# A nanobody against RadA, one step at a time

The surface in question on RadA, a bacterial DNA repair protein, combines a short strand, one face of a helix and the neighboring loops. Charged and hydrophobic side chains lie close together here. Every structure below is a computed model, and every effect on binding is an estimate that no experiment has checked.

Target sequence: MTASLEGSRPLLLEVQALLAAAFGNPRRTCVGVDPVRLAMLLAVLDRHAGVFALDQDVFVNAVGGMRLGEPASDLAVLLAVASSHRRQPLPPGLCVFGEVGLTGELRPAPRSDARLSEAARLGMKRVLLPTGPKQHALSARKLKDQLGVDVRLARNVGEALELAFG

Starting nanobody: EVQLVESGGGVVQPGGSLRLSCAASGSISNFKLLAWYRQAPGKQRELVALIDEDGKIESADSVKGRFTISRVNAKDTVYLQMNSLRPEDTALYYCYMVLKENDEYLDYWGQGTLVTVSS

Predicted structure:
């Protein structure tokens, strides 16, 4: 799950990915996901996370016919691809958001506090997002204490993978 | 079905330049993504450069400042200008495109053109 902005209010959207061995040139099929972001995320996974998907067919779908058009959905797409590659499901009730850079760094999404609050309101059990200012870390602790939401912060894709699957 | 044909590869000395071309059999004005990948012997295919529908360019760190991706829609052609070539740039270079067709994105690969950088 990821929280995407529609106007002033975040919406929770599900991202699914399936990887399969390619015979010949690998195919990329995107439904509701930006193929440019997918191309960049596959390169990041290969170079910085040891996930070698560039030789596999990749299918990515934003469930429910919605469109993920912002970079804040990068982390969700990246983790969905990694989950399929490892053949290991992500935990139920996990919500993620954040921009992924070409060097493997994670960048905070705009209005991260609004996205966190919406994930909590809709019953997500764990939220994984980029490390931001110290105030974000303090807000994460308050949300865990007040609402029981497990908030995890990551600086890079390697940490995000450990926190998502660990 | 769109077909992609690369050309312009060859043998060049270190420090030299080459311009690769990729001609599409159909219009690329509806492109979502235009890209070049390369595959060195014994290595996996890697992204070299891409250009999105808004004209934003991203390049691998190993080629930044040396390689420039561009396009000419009237010729349905994408280019890779390669300057200051190094032996590690030796690879088979593939053209890759994602085109929007009837509310779907379809991806296409070229056959590759070989670039050899040696003294």
């Amino acid at each position: 799950m990821t929280a995407s902005l529609e106007g002033s209010r975040p919406l929770l959207l599900e991202v699914q990915a399936l990887l399969a061995a390619a015979f010949g040139n690998p195919r990329r099929t995107c439904v509701g996901v930006d193929p440019v972001r997918l191309a960049m995320l596959l390169a990041v996974l290969d170079r910085h996370a040891g996930v070698f998907a560039l030789d596999q067919d990749v299918f990515v779908n934003a469930v429910g016919g919605m469109r993920l058009g912002e970079p804040a959905s990068d982390l969700a797409v990246l983790l969905a691809v990694a989950s399929s590659h490892r053949r290991q499901p992500l935990p139920p009730g996990l919500c993620v958001f954040g921009e992924v850079g070409l060097t493997g760094e994670l960048r905070p999404a705009p209005r991260s506090d609004a996205r966190l609050s919406e994930a909590a309101r809709l019953g997500m059990k764990r939220v994984l997002l980029p490390t931001g200012p110290k105030q974000h870390a303090l807000s994460a602790r308050k949300l865990k204490d007040q609402l029981g939401v497990d908030v995890r912060l990551a600086r890079n894709v390697g940490e995000a993978l450990e926190l998502a699957f660990g | 079905e769109v077909q992609l044909v690369e050309s312009g590869g060859g043998v060049v000395q270190p420090g030299g330049s080459l311009r690769l071309s990729c001609a599409a059999s159909g219009s690329i004005s509806n492109f979502k993504l235009l890209a070049w990948y390369r595959q060195a012997p014994g290595k996996q295919r890697e992204l070299v450069a891409l250009i999105d529908e808004d004209g934003k360019i991203e390049s691998a760190d190993s080629v930044k400042g040396r390689f420039t991706i561009s396009r000419v829609n009237a010729k349905d052609t994408v280019y890779l200008q390669m300057n200051s070539l190094r032996p590690e740039d030796t690879a088979l270079y593939y053209c890759y495109m994602v085109l929007k067709e009837n509310d779907e994105y379809l991806d296409y690969w070229g056959q590759g053109t070989l670039v050899t950088v040696s003294s």

Numbering is sequential along each chain and follows no antibody scheme. Each step makes one or more replacements in the best design so far, called the reference, and is compared with it.

## The binding loops and the target's helix

Q: What does D to E at position 52 do? This CDR2 aspartate has no assignable contacts, because the starting nanobody cannot be placed reliably on RadA.

A: It is predicted to diminish binding, so the start remains the reference. Placement is still uncertain, leaving no contacts to explain why.

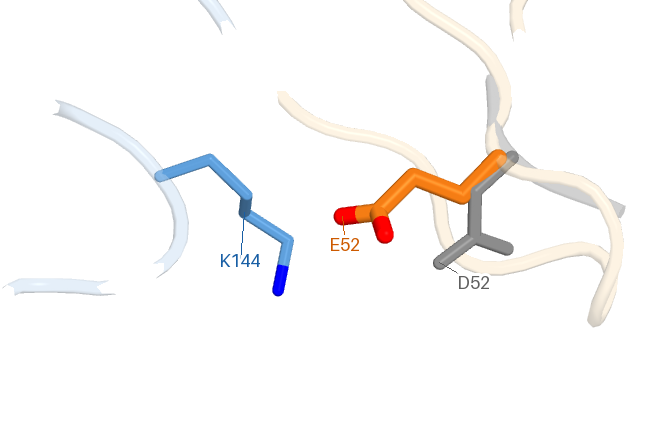
D to E at position 52 near target K144, with the old binder overlaid on the new pose (old side chain gray, new orange, target blue). Throughout, dashed lines are the polar contacts of just the one model drawn; the text counts only contacts that most of the models share.

Q: What about I to V at position 28, a CDR1 residue whose contacts are likewise unknown?

A: The predicted effect is strongly positive, and this becomes the reference. The nanobody now has a defined pose, yet its V28 makes no consistent contact with RadA. The benefit may be indirect, perhaps through loop shape.

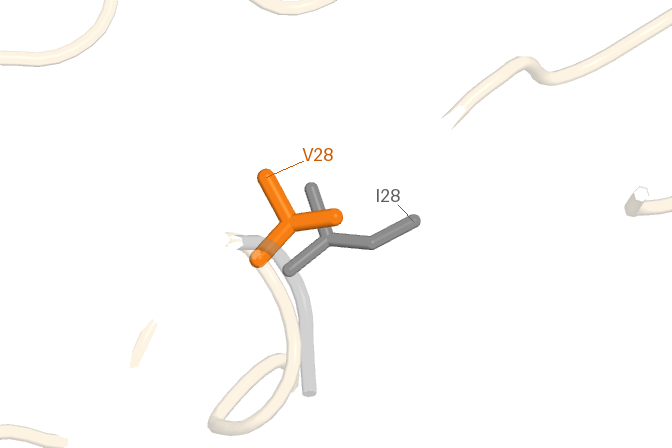
I to V at position 28, with no target residue near enough to draw.

Q: What follows from D to N at position 52, S to R at position 59 and Y to H at position 96? Binder D52 rests on target V36, while binder S59 and Y96 graze target L102 and R28, respectively.

A: Together they are predicted to diminish binding sharply. No reliable pose remains, and the blame cannot be divided among them.

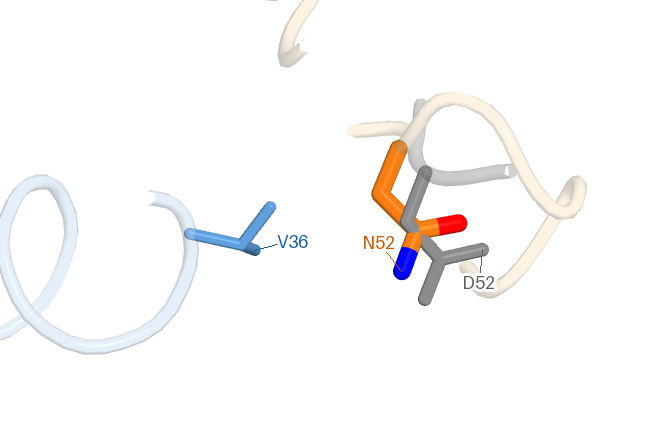
D to N at position 52, beside target V36.

Q: How about L to V at position 33, Y to E at position 96 and Y to T at position 105? In CDR1, L33 sits against target V36. In CDR3, Y96 brushes target R28 and Y105 lies on target C30 and P35.

A: The predicted effect is strongly negative, and the pose becomes uncertain. Removing aromatic rings may cost packing, though no replacement is tested alone.

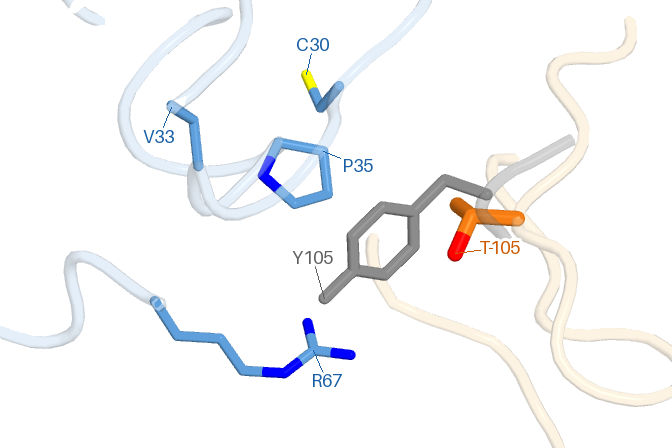
Y to T at position 105, overlaid on the earlier pose near target C30, V33, P35 and R67.

## CDR3 and the target's strand

Q: Does L to V at position 106 matter? This CDR3 leucine has no lasting contact with RadA.

A: It is predicted to boost binding and is carried forward. The pose shifts, and binder V106 settles against target N25 and R27. Framework Y37 and Q44 reach target A43 and R47, while binder R45, E58 and V98 lose contacts with target N25, L102 and P35. Valine favors an extended backbone, which may suit lying beside the target's strand.

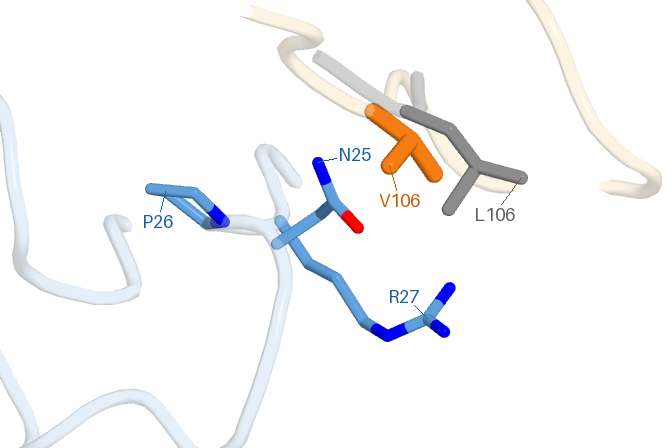
L to V at position 106 near target N25, P26 and R27, with the old binder overlaid on the new pose.

Q: What comes of L to A at position 33, E to Y at position 58 and D to V at position 107? Binder L33 skims target V36 and A39, and binder E58 skims target R37 and M40. Binder D107 forms a salt bridge with target R28, rests on target P26, and hydrogen bonds through its backbone to target N25 and P26.

A: The predicted effect is positive, and all three join the reference. Binder A33 has no steady partner, but Y58 packs against target M40. Binder V107 keeps the backbone bond to target P26 and lies against both P26 and R28. Elsewhere, binder Y37, E101 and W109 gain contacts with target L54, R27 and D55. Added packing may outweigh the lost salt bridge, since arginine's long stem also offers a nonpolar surface.

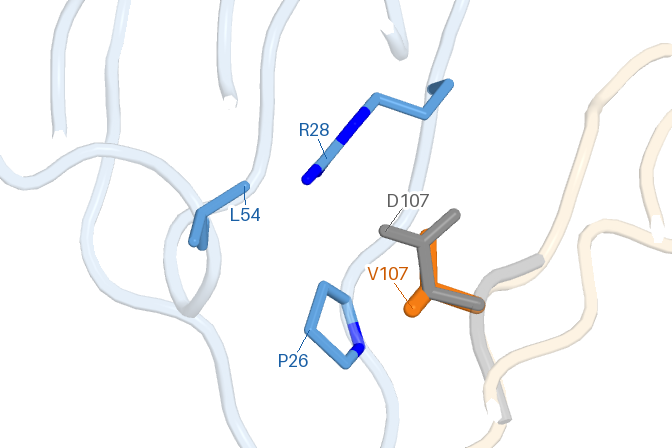
D to V at position 107, with target P26, R28 and L54.

Q: What happens with Y to F at position 105, V to L at position 106 and V to T at position 107? Binder Y105 pairs backbones with target R28 and packs against R28, C30 and P35. The valines cover target N25 through R28.

A: This step is predicted to diminish binding greatly. Binder F105 retains the tyrosine's contacts and T107 hydrogen bonds to the target's P26 backbone, but this stretch no longer packs against target N25 or P26. The contacts just gained by binder Y37, E101 and W109 vanish too, suggesting that small changes along the strand spread across the interface.

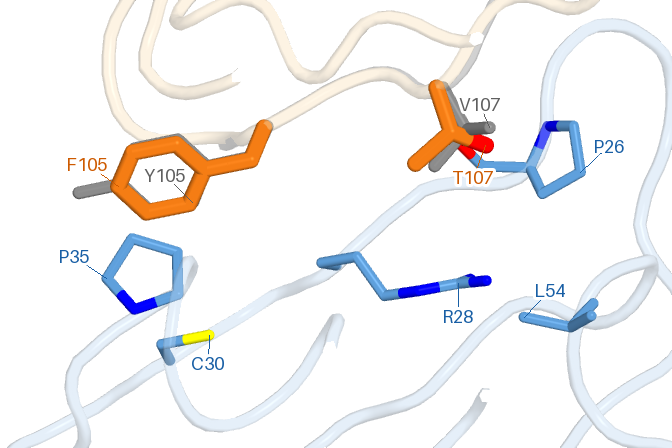
Y to F at position 105 and V to T at position 107, with target P26, R28, C30, P35 and L54.

Q: And S to P at position 29, K to G at position 32 and V to L at position 106? In CDR1, S29 has no regular partner and K32 grazes target P35 and V36. Binder V106 leans on target N25 and R27.

A: The predicted effect is very negative. Binder P29 makes no steady contact, G32 brushes target V36, and L106 packs only against target R27. Binder Y58 and V107 gain hydrogen bonds to target R37 and N25, but the framework loses contacts with target A43, D46 and R47. Either the leucine or a reshaped CDR1 could be responsible.

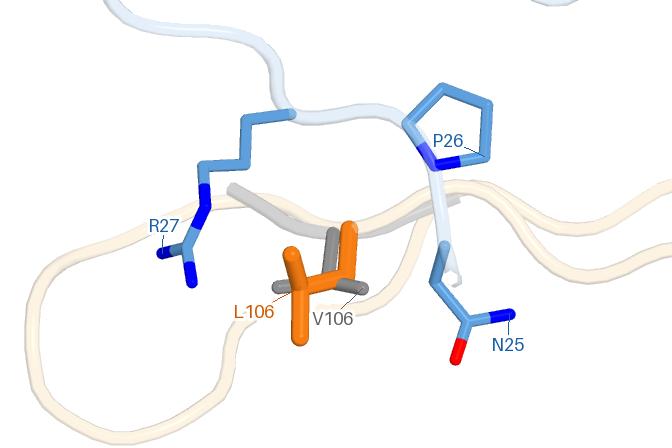
V to L at position 106, beside target N25, P26 and R27.

## Across the strand and helix

Q: What is the effect of L to V at position 50, Y to G at position 96 and V to G at position 106? Binder L50 lightly touches target V36 and M40, Y96 grazes target A39, and V106 rests on target N25 and R27.

A: The set is predicted to diminish binding severely, and no dependable pose emerges. Glycines remove packing surface and add flexibility, which may unsettle CDR3.

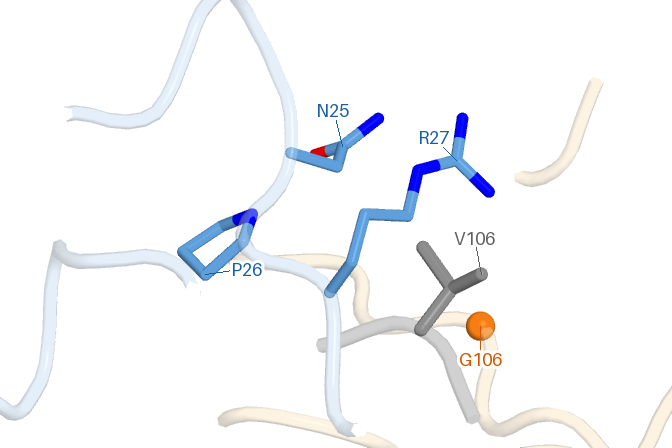
V to G at position 106, overlaid on the earlier pose by target N25, P26 and R27.

Q: How do Y to L at position 58, Y to N at position 105 and Y to I at position 108 fare? Binder Y58 covers target M40, Y105 spans target R28, C30 and P35, and Y108 meets target N25.

A: Their predicted effect is strongly negative. The binder's placement becomes unclear, possibly because smaller side chains cannot stand in for the broad rings.

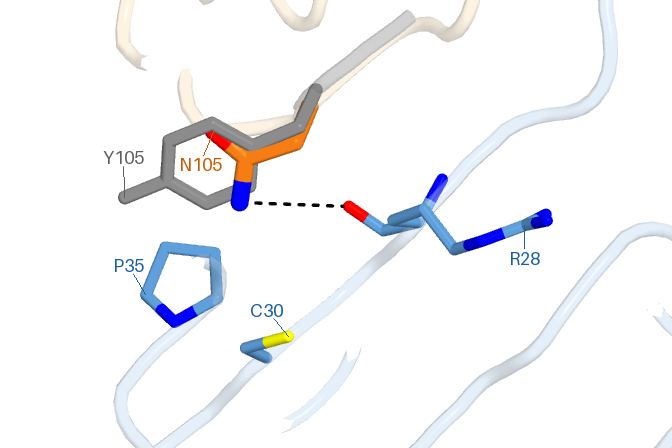
Y to N at position 105, with target R28, C30 and P35.

Q: What of E to H at position 104, Y to E at position 105 and V to W at position 107? Binder E104 forms a salt bridge with target R27. Binder Y105 and V107 pack along the strand and pair backbones with target R28 and P26.

A: These replacements are predicted to diminish binding by a wide margin, leaving no trustworthy pose. A charge beside target P35, a bulky tryptophan or the change at position 104 could each contribute.

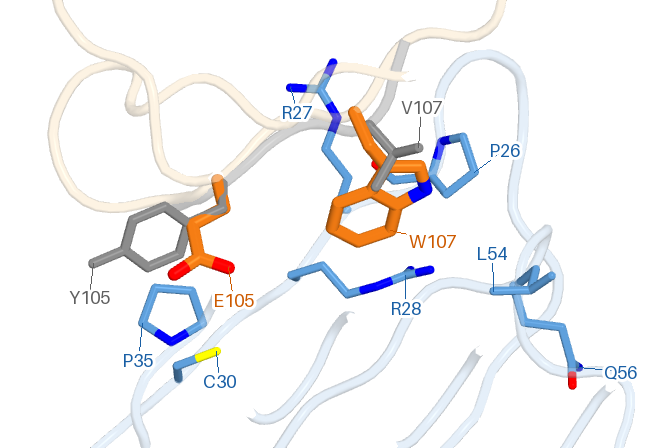
V to W at position 107 and Y to E at position 105, overlaid on the earlier pose near target P26, R27, R28, C30 and P35.

## Charged and aromatic contacts in CDR2 and CDR3

Q: What does E to D at position 101 change? This CDR3 glutamate forms a salt bridge with target R27.

A: The predicted effect is about neutral, and the reference keeps E101. Aspartate makes the same bridge, so the pairing appears to tolerate a shorter side chain.

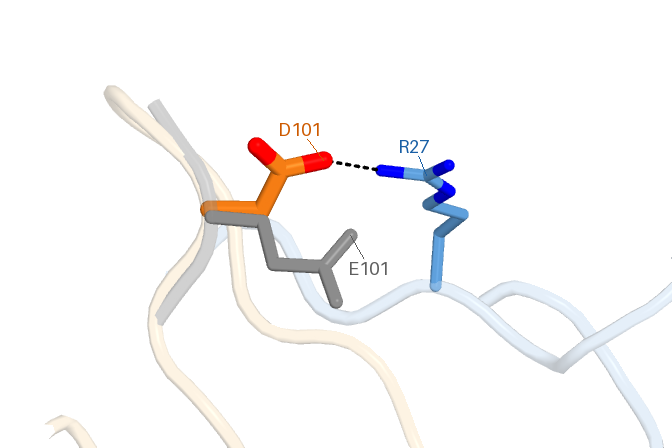
E to D at position 101, beside target R27.

Q: What results from L to M at position 50, Y to F at position 105 and Y to F at position 108? Binder L50 skims target V36 and M40, Y105 lies on target R28, C30 and P35, and Y108 on target N25.

A: A large negative effect is predicted. Both phenylalanines preserve the tyrosines' contacts and binder M50 packs against target M40, but framework Q44 and R45 lose their links to target R47 and D46. The local contacts do not explain the drop.

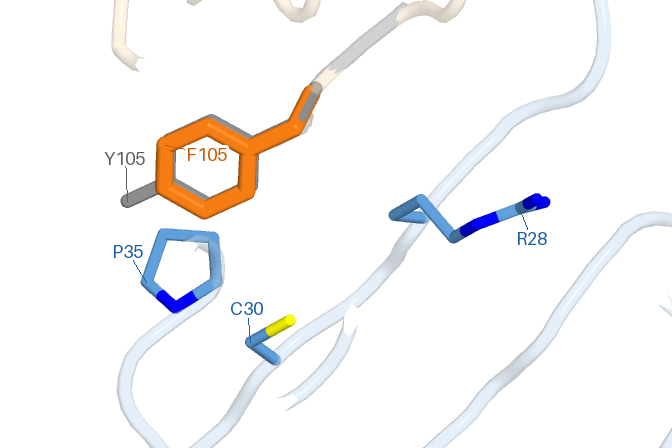
Y to F at position 105, with target R28, C30 and P35.

Q: How does Y to Q at position 108 do alone? The binder's tyrosine rests against target N25.

A: It is predicted to diminish binding steeply, and the pose is no longer well defined. The tyrosine may support CDR3's shape as well as touching RadA.

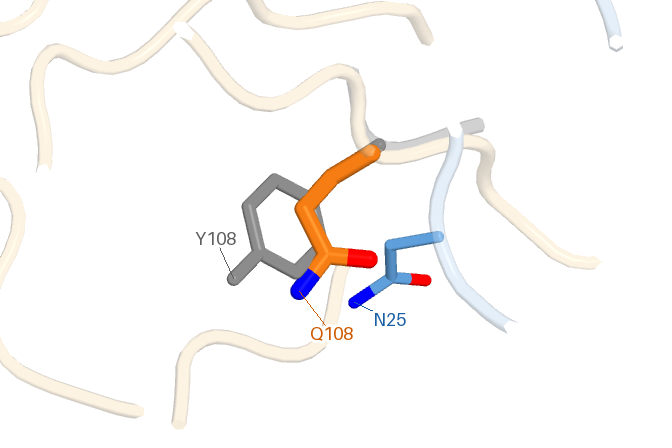
Y to Q at position 108, beside target N25.

Q: What about D to R at position 52, V to L at position 98 and E to D at position 104? Binder D52 sits on target V36, V98 has no stable contact, and E104 packs and pairs charges with target R27.

A: The combination is predicted to boost binding and becomes the reference. Binder R52 stays on target V36 and adds a salt bridge to target D34. Binder L98 reaches target P35, and D104 trades target R27 for a hydrogen bond to target T29. Binder A33 and L50 also close on target V36. Better charge matching and packing plausibly outweigh the framework's costs: K43 nears the like-charged target R47, while binder R45 and L47 lose target D46 and A43.

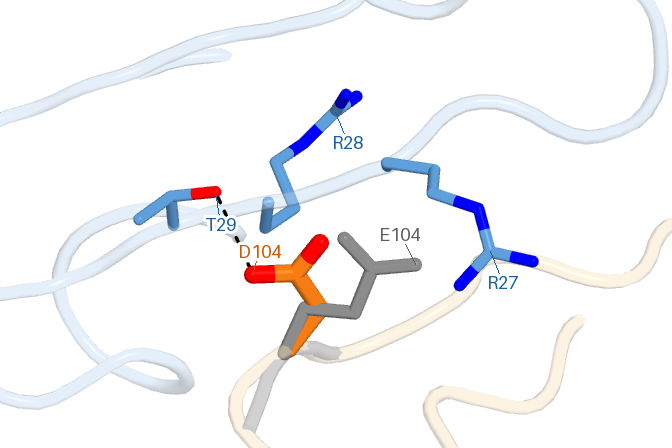
E to D at position 104, with target R27, R28 and T29.

## The whole interface

This reference is the best design overall, predicted to bind far better than the start. It carries the new residues V28, A33, R52, Y58, L98, D104, V106 and V107.

Final nanobody: EVQLVESGGGVVQPGGSLRLSCAASGSVSNFKALAWYRQAPGKQRELVALIREDGKIYSADSVKGRFTISRVNAKDTVYLQMNSLRPEDTALYYCYMLLKENDDYVVYWGQGTLVTVSS

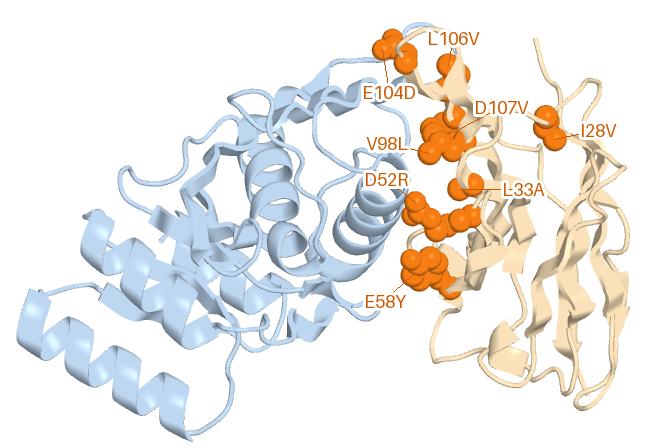
The final complex, with RadA pale blue, the nanobody pale orange and side chains that differ from the start as orange spheres.

The predictions favor a CDR3 that runs along target N25 to R28, pairing backbones through binder positions 105 and 107. They prefer tyrosines at 105 and 108, compact valines at 106 and 107, and either acid at 101 facing target R27. Valine at binder position 28 also helps, apparently indirectly.

Around the helix, they favor binder L98 on target P35, Y58 on target M40 and R52 opposite target D34, although each arrives with other replacements. The framework extends the interface, with binder Y37 on target A43 and binder R45 and E46 pairing with target D55 and R47.

The predictions argue against leucine at binder position 106 and glutamine at 108. With less certainty, since these changes only come in groups, they also discourage glycines at 96 and 106 and replacing binder Y105, even with phenylalanine.